# Editing an antibody against a cyclophilin-like protein

The starting design is an antibody Fv directed at a bacterial cyclophilin-like domain-containing protein.

Target: MDIRFIFDDKTVSATLENNEITRDFIEQLPLTFALEDYAQTEKIAYLPRKLITTNAPKGSKGMRGDISYYAPWGNLVVFYKDFGFANGLIHLGEINEGLERFTRGGNLTVTIEVAE

Starting design: VH: QVQLVQSGAEVKKPGASVKVSCKASGYTFKYVTISWVRQAPGQGIEWMGWIFYPSGNTNYAQKVQGRVTMTTDRSTSTAYMDLRSLRSDDTAVYYCARYVDGRQPDLTPEERDVVWGQGTTVTVSS VL: DVVMTQSPLSLPVTLGQPASISCRSSQSLEDEGGNIYLNWFQQRPGQSPRRLIYKASNRASGVPDRFSGSGSGTDFTLKISRVEAEDVGFYYCMQDMWLDKTFGGGTKVEIK

Folding the sequences together gives this model.
Amino acid sequence: MDIRFIFDDKTVSATLENNEITRDFIEQLPLTFALEDYAQTEKIAYLPRKLITTNAPKGSKGMRGDISYYAPWGNLVVFYKDFGFANGLIHLGEINEGLERFTRGGNLTVTIEVAE
Amino acid sequence: QVQLVQSGAEVKKPGASVKVSCKASGYTFKYVTISWVRQAPGQGIEWMGWIFYPSGNTNYAQKVQGRVTMTTDRSTSTAYMDLRSLRSDDTAVYYCARYVDGRQPDLTPEERDVVWGQGTTVTVSS
Amino acid sequence: DVVMTQSPLSLPVTLGQPASISCRSSQSLEDEGGNIYLNWFQQRPGQSPRRLIYKASNRASGVPDRFSGSGSGTDFTLKISRVEAEDVGFYYCMQDMWLDKTFGGGTKVEIK
């Protein structure tokens, strides 16, 4: 399943896994928010509705380029550096190209939508 | 330096609701979770739920699911626990606790500490 | 829910002697990255709890070095190398691996 991140100057494509949680995420799109920097490793935004995680793995490894959901906080994550393993971190998919757009400082205004 | 001050003791009748507040002072971090626990007279500690302060994301213990609502007010640095449809077995001391989850890097030992409120006694009796 | 089982339920101790409290979880508290999600709390009579140990073996700020934690997987131990009068009270283990948190039933430490 394909989505895109639309910035003021660029569009970045991503591919999501096809499972229960990613379909639940897709149902909320389109979304517009300010991605905030966390720990100089990732950009995050809180979802307006938490995802259904009943059948998701306990946790996952956050790798550069990954798109994930962190259940304890209820946020979407885009990793621009490797993070490591966290319980409650659920892999959704990955950025295809243009990951560097996420490395700029400060908040990044973005619209996320389904790509067709 | 972080302190949690809870609202005062409450006496309620069965079927009523109670809303306990937990006000933080000395707060410098935004990625914190407020947990609520309770302790019935002569009993152990029972976890009730938590709220992630920045997003309002919550998780409730099954025993109180459907009767509890946890909220935050960011303008006053206050967390609230609202427990409805009170029964006599809800009589307890209710505590809030602030903690920072383990994925956050570069915390000092003091920043990592769990800070507890002083407790709020809720008595449910006819 | 993860069940946390403490033993003993009551632990009378002689001042200056060691004490040991066991905690067993129904599921592993260790993740694939080697992180351990086990905490120990102390509650003195009439007081709020305080955390003694996090990540199974790390002492929290201001906790005396006579307190130590050990264990992995499902089996954990809190030890007090020499019990002092101020150590009287209740001790609880707690898991924070899952969204639902669980406390053990508690162990009462008292001077005999």

All structures and effects here are a model's predictions, plausible but untested by experiment. Numbering is sequential along each chain.

The heavy-chain loops surround target W73 and P72, with salt bridges from heavy-chain K30 and R103 to target E36 and E42, respectively. The light-chain loops reach target K58, P72, F85 and N87. This design is the first running best.

## Mutant 1

Q: Heavy-chain G102 and D106, in CDR-H3, have no steady target contact. What do G102H and D106H do?

A: Predicted binding is about unchanged, and the running best stays. Neither histidine engages the target.

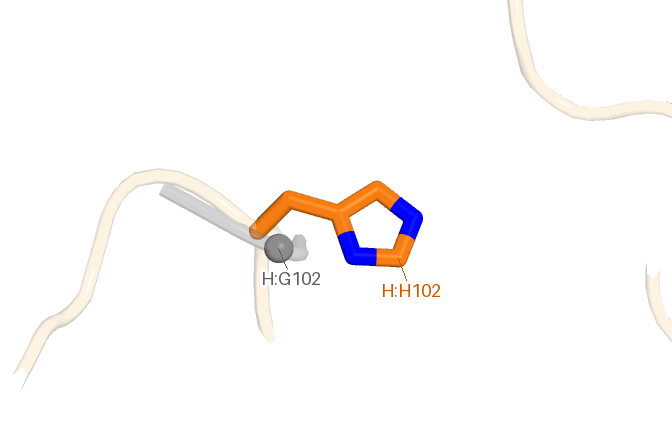
Heavy-chain G102H, with old side chains gray, new ones orange and target residues blue, though none is near enough here. Each close-up shows one of several predicted models, with close polar atoms joined by dashes; the text counts only contacts that most of the models share.

## Mutant 2

Q: Heavy-chain P105 touches target A39, and light-chain W98 touches target K58. What follows from P105K and W98L?

A: A predicted gain, and both edits are kept. The lysine lies against target F83 and hydrogen-bonds to its backbone, while the leucine makes no steady contact. Heavy-chain R103 also reaches target Y38. These additions may help, but neither edit is isolated.

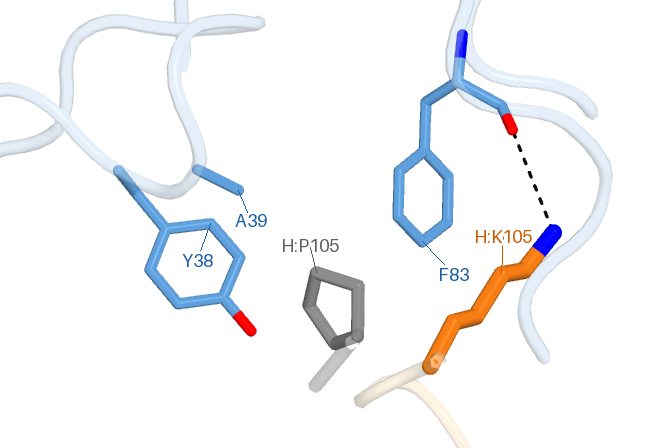
Heavy-chain P105K with target Y38, A39 and F83.

## Mutant 3

Q: Heavy-chain P54 touches target Y46, heavy-chain R103 pairs with target E42 amid aromatic rings, and light-chain L99 touches target P72. How do P54S, R103Y and L99T fare?

A: They are predicted to weaken binding greatly and are dropped. Serine keeps its contact, but threonine does not, and tyrosine offers target E42 only a hydrogen bond. Losing the salt bridge plausibly contributes.

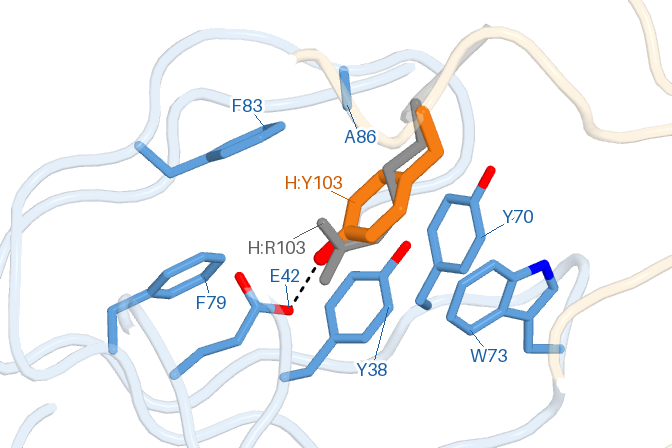
Heavy-chain R103Y with target Y38, E42, Y70, W73 and F83.

## Mutant 4

Q: Heavy-chain F52 rests against target Y46 and W73, heavy-chain D101 hydrogen-bonds to target Y70 and W73, and light-chain E32 touches target F85. What about F52L, D101L and E32R?

A: The predicted loss is large, so none is kept. The mutant cannot be placed reliably, leaving the cause uncertain, though leucine cannot make the aspartate's hydrogen bonds.

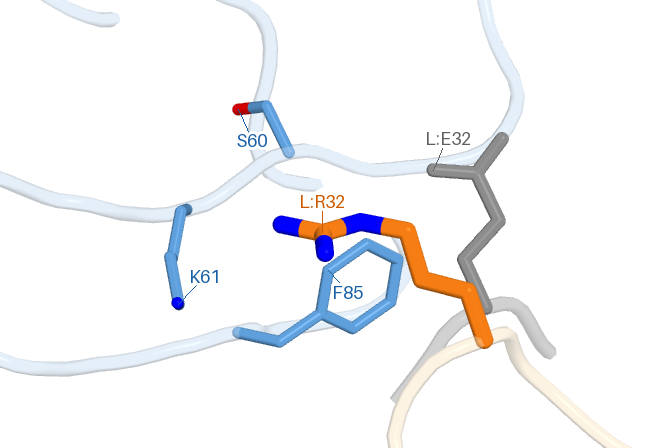
Light-chain E32R, laid onto the earlier pose, with target S60, K61 and F85.

## Mutant 5

Q: Heavy-chain Y99 and D106 and light-chain K101 all lack steady target contacts. Do Y99W, D106F and K101Y matter?

A: Together they are predicted to strengthen binding, and they join the running best. None engages the target, although light-chain L98 now meets target N87. The rings may help shape the loops.

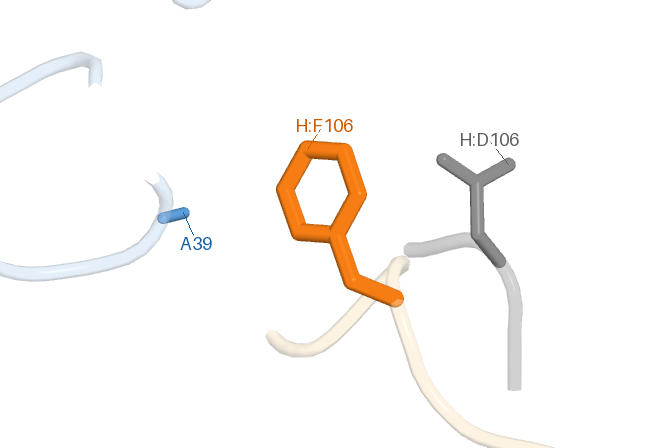
Heavy-chain D106F with target A39.

## Mutant 6

Q: Heavy-chain F106 has no steady target partner, and light-chain L98 touches target N87. What do F106L and L98W bring?

A: The pair is computed to be unfavorable and is dropped. Tryptophan touches target K58 instead of N87, and heavy-chain R103 leaves target Y38. Either shift could be costly.

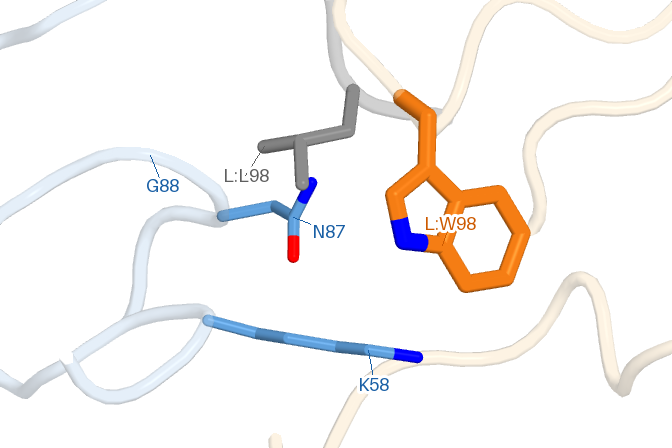
Light-chain L98W with target K58, N87 and G88.

## Mutant 7

Q: Heavy-chain F52 contacts target Y46 and W73, the heavy-chain T58 backbone bonds to target K50, and light-chain E32 meets target F85. What happens with F52V, T58Y and E32G?

A: They are predicted to destabilize the complex severely, and the running best stands. No dependable arrangement emerges, so blaming the lost phenylalanine ring is conjecture.

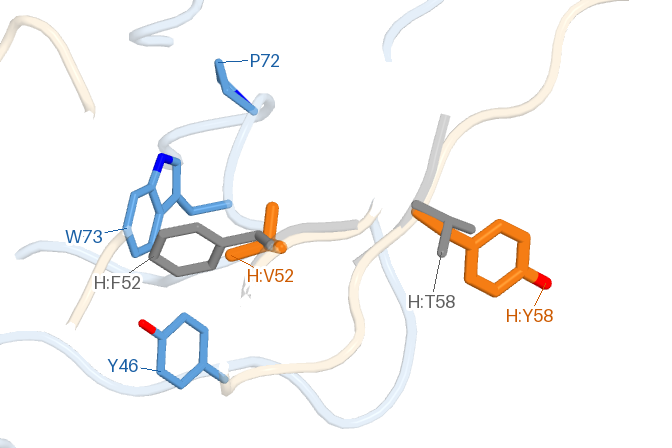
Heavy-chain F52V and T58Y with target Y46, P72 and W73.

## Mutant 8

Q: Heavy-chain S55 touches target Y46 and hydrogen-bonds to the target W73 backbone, while light-chain Y37 grazes target N87. How do S55T and Y37N compare?

A: A large predicted loss rules them out. Threonine loses the backbone bond, and light-chain M97 loses its bond to target N87, although light-chain D31 gains one. The serine's site may be too tight for an extra methyl group.

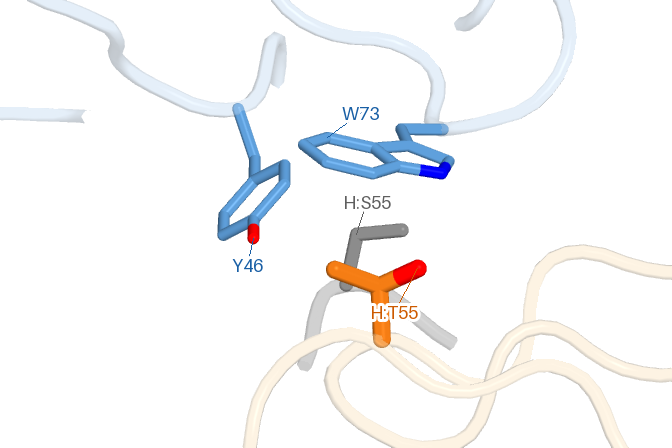
Heavy-chain S55T with target Y46 and W73.

## Mutant 9

Q: Neither heavy-chain F29 nor G102 steadily touches the target. What comes of F29L and G102H?

A: The pair is predicted to be helpful and is carried forward. Neither new residue engages the target, so contacts do not explain the gain.

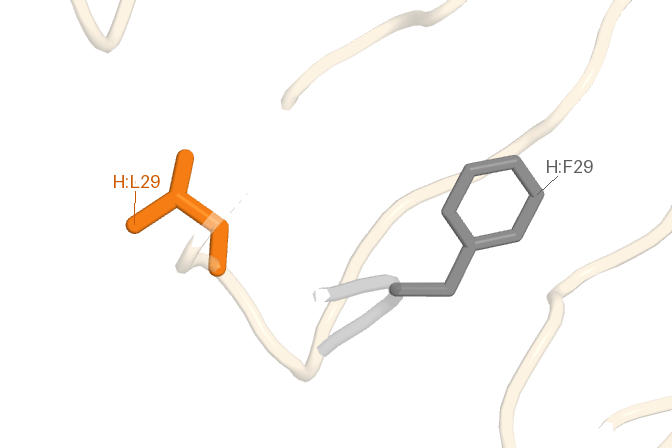
Heavy-chain F29L, with the old binder laid onto the new pose and no target residue nearby.

## Mutant 10

Q: Heavy-chain T33, Y53 and F106 also lack steady target contacts. What about T33S, Y53R and F106K?

A: They are predicted to be harmless but no better, and are not kept. The replacements find no target partners, and light-chain L98 slips off target K58.

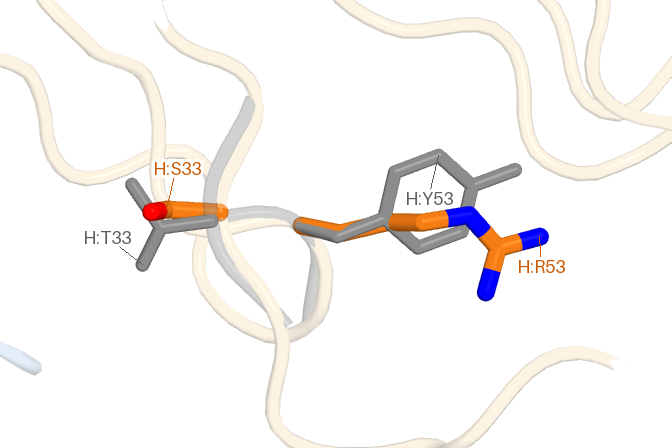
Heavy-chain T33S and Y53R, with no target residue nearby.

## Mutant 11

Q: Heavy-chain Y31 hydrogen-bonds to target E36, heavy-chain N57 bonds to the backbone of target A71 and P72, and light-chain Y37 touches target N87. What do Y31F, N57V and Y37R do?

A: Predicted binding weakens sharply, and all are discarded. Phenylalanine and valine still touch target W73, but those hydrogen bonds vanish, as does the light-chain position's contact. Packing alone seems a poor substitute.

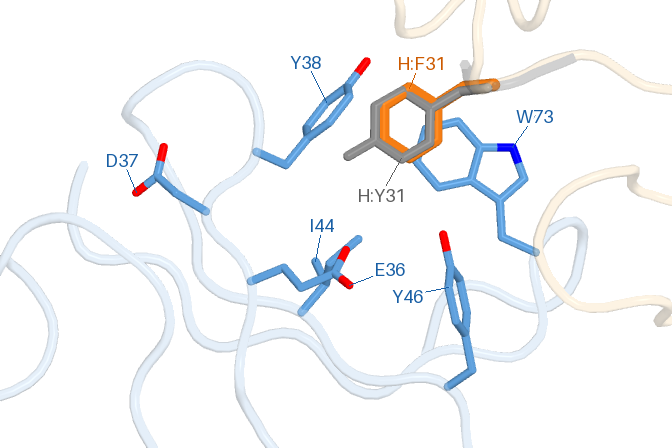
Heavy-chain Y31F with target E36, Y38 and W73.

## Mutant 12

Q: Heavy-chain W50 and light-chain L99 both lie against target P72, the leucine also reaching target A71. How do W50T and L99Y fare?

A: They are predicted to be harmful and are left behind. Threonine loses contact, and tyrosine keeps only target P72. The proline ring probably benefits from tryptophan's broad face.

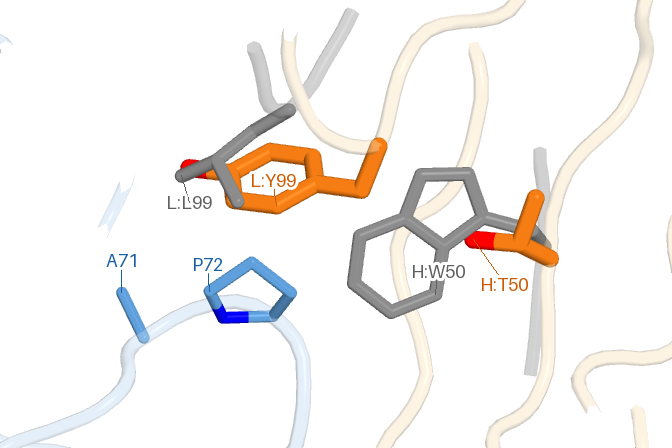
Light-chain L99Y and heavy-chain W50T with target A71 and P72.

## Mutant 13

Q: Heavy-chain Y31 and F52 between them touch target E36, Y38, Y46 and W73, while light-chain L98 meets target K58 and N87. What follows from Y31R, F52L and L98W?

A: The set is computed to be highly unfavorable and is dropped. Its placement is too uncertain to read contacts, though removing two rings beside target W73 is a plausible cause.

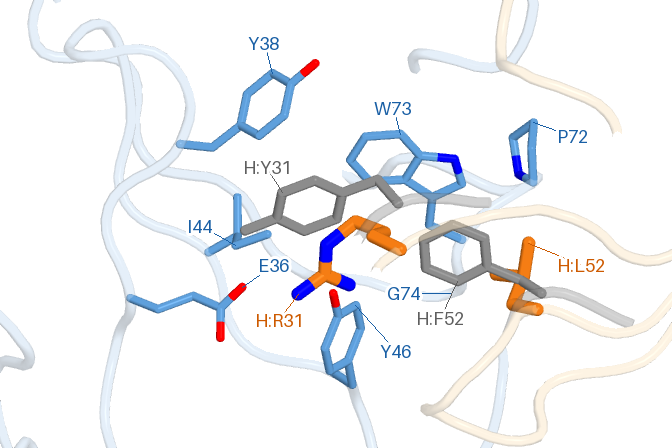
Heavy-chain Y31R and F52L, laid onto the earlier pose, with target E36, Y38, Y46 and W73.

## Mutant 14

Q: Heavy-chain Y31, S55 and T58 hydrogen-bond with target E36, W73 and K50, respectively. What happens with Y31K, S55D and T58V?

A: The running best stays, as the predicted loss is large. Lysine forms a salt bridge with target E36, but the other two bonds disappear. Aspartate, unlike serine, normally cannot donate a side-chain hydrogen bond, which may contribute.

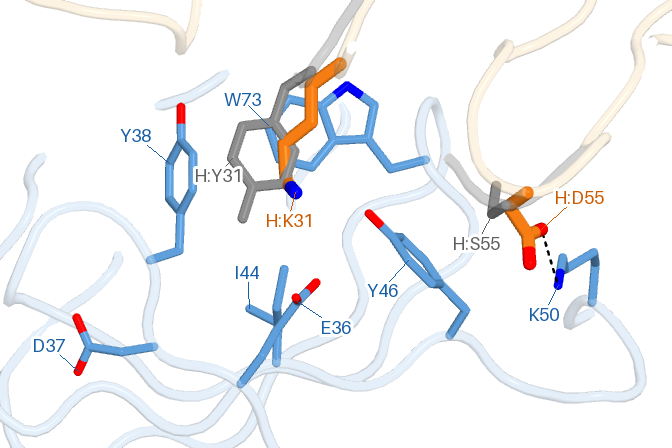
Heavy-chain Y31K and S55D with target E36, Y38, Y46, K50 and W73.

## Mutant 15

Q: Heavy-chain N57 bonds to target A71 and P72, and heavy-chain D101 to target Y70 and W73. What do N57V and D101M bring?

A: They are predicted to weaken binding and are not adopted. Valine touches target W73 and methionine target P72, apparently too little to repay the lost hydrogen bonds.

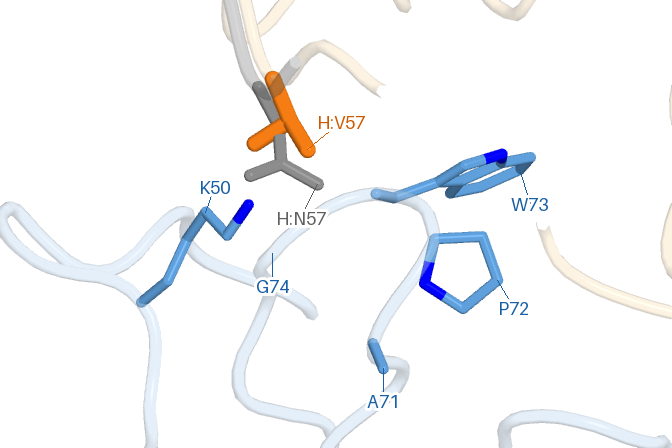
Heavy-chain N57V with target A71, P72 and W73.

## Mutant 16

Q: Heavy-chain K105 by now has no steady target contact, nor does heavy-chain T108, while light-chain L98 touches target K58 and N87. What about K105F, T108S and L98W?

A: A predicted loss, so none is retained. Phenylalanine meets target F83, but tryptophan and light-chain Y37 both lose target N87. Reduced contact there may matter, as in mutant 6.

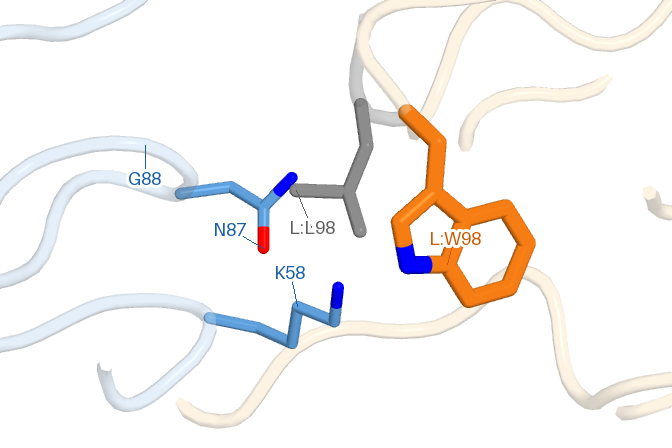
Light-chain L98W with target K58, N87 and G88.

## Mutant 17

Q: Heavy-chain F52 and S55 both engage target Y46 and W73. How do F52L and S55R fare?

A: They are predicted to destabilize the complex greatly and are dropped. Leucine keeps both contacts, but arginine loses the bond to the target W73 backbone. Heavy-chain W50, P54 and N57 also lose contacts, suggesting that CDR-H2 shifts, despite some new contacts nearby.

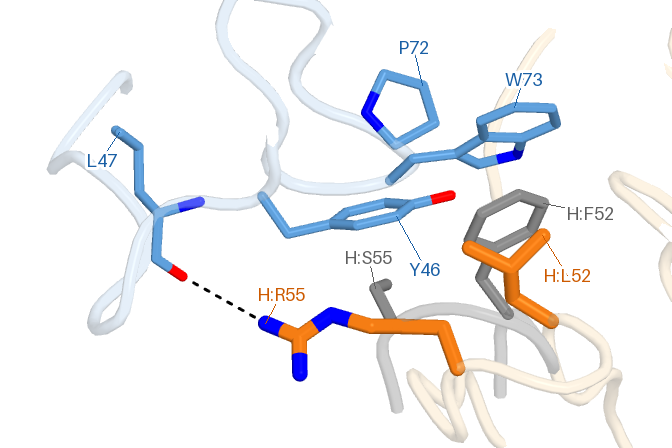
Heavy-chain F52L and S55R with target Y46, P72 and W73.

## What this target wants

The best design overall is mutant 9: VH: QVQLVQSGAEVKKPGASVKVSCKASGYTLKYVTISWVRQAPGQGIEWMGWIFYPSGNTNYAQKVQGRVTMTTDRSTSTAYMDLRSLRSDDTAVYYCARWVDHRQKFLTPEERDVVWGQGTTVTVSS VL: DVVMTQSPLSLPVTLGQPASISCRSSQSLEDEGGNIYLNWFQQRPGQSPRRLIYKASNRASGVPDRFSGSGSGTDFTLKISRVEAEDVGFYYCMQDMLLDYTFGGGTKVEIK

It carries heavy-chain F29L, Y99W, G102H, P105K and D106F with light-chain W98L and K101Y. Its interface is confidently modelled, and its predicted binding is far better than the start's.

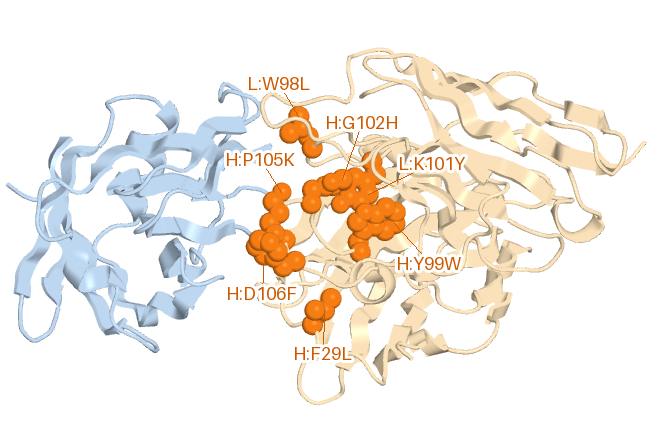
The final complex, with the target pale blue, the binder pale orange and changed side chains as orange spheres.

The predictions favor preserving the cluster around target P72 and W73: aromatic rings at heavy-chain Y31, W50 and F52, small hydrogen-bonding side chains at heavy-chain S55, N57 and D101, and positive heavy-chain R103 beside target E42. They also favor leucine at light-chain 98 and 99, facing target N87 and P72.

Because edits always come in groups, each preference is an inference. The predicted gains arise outside that cluster, mostly at positions without steady target contact. Within it, the predictions argue against removing rings, enlarging heavy-chain S55, or trading hydrogen bonds for hydrophobic contact.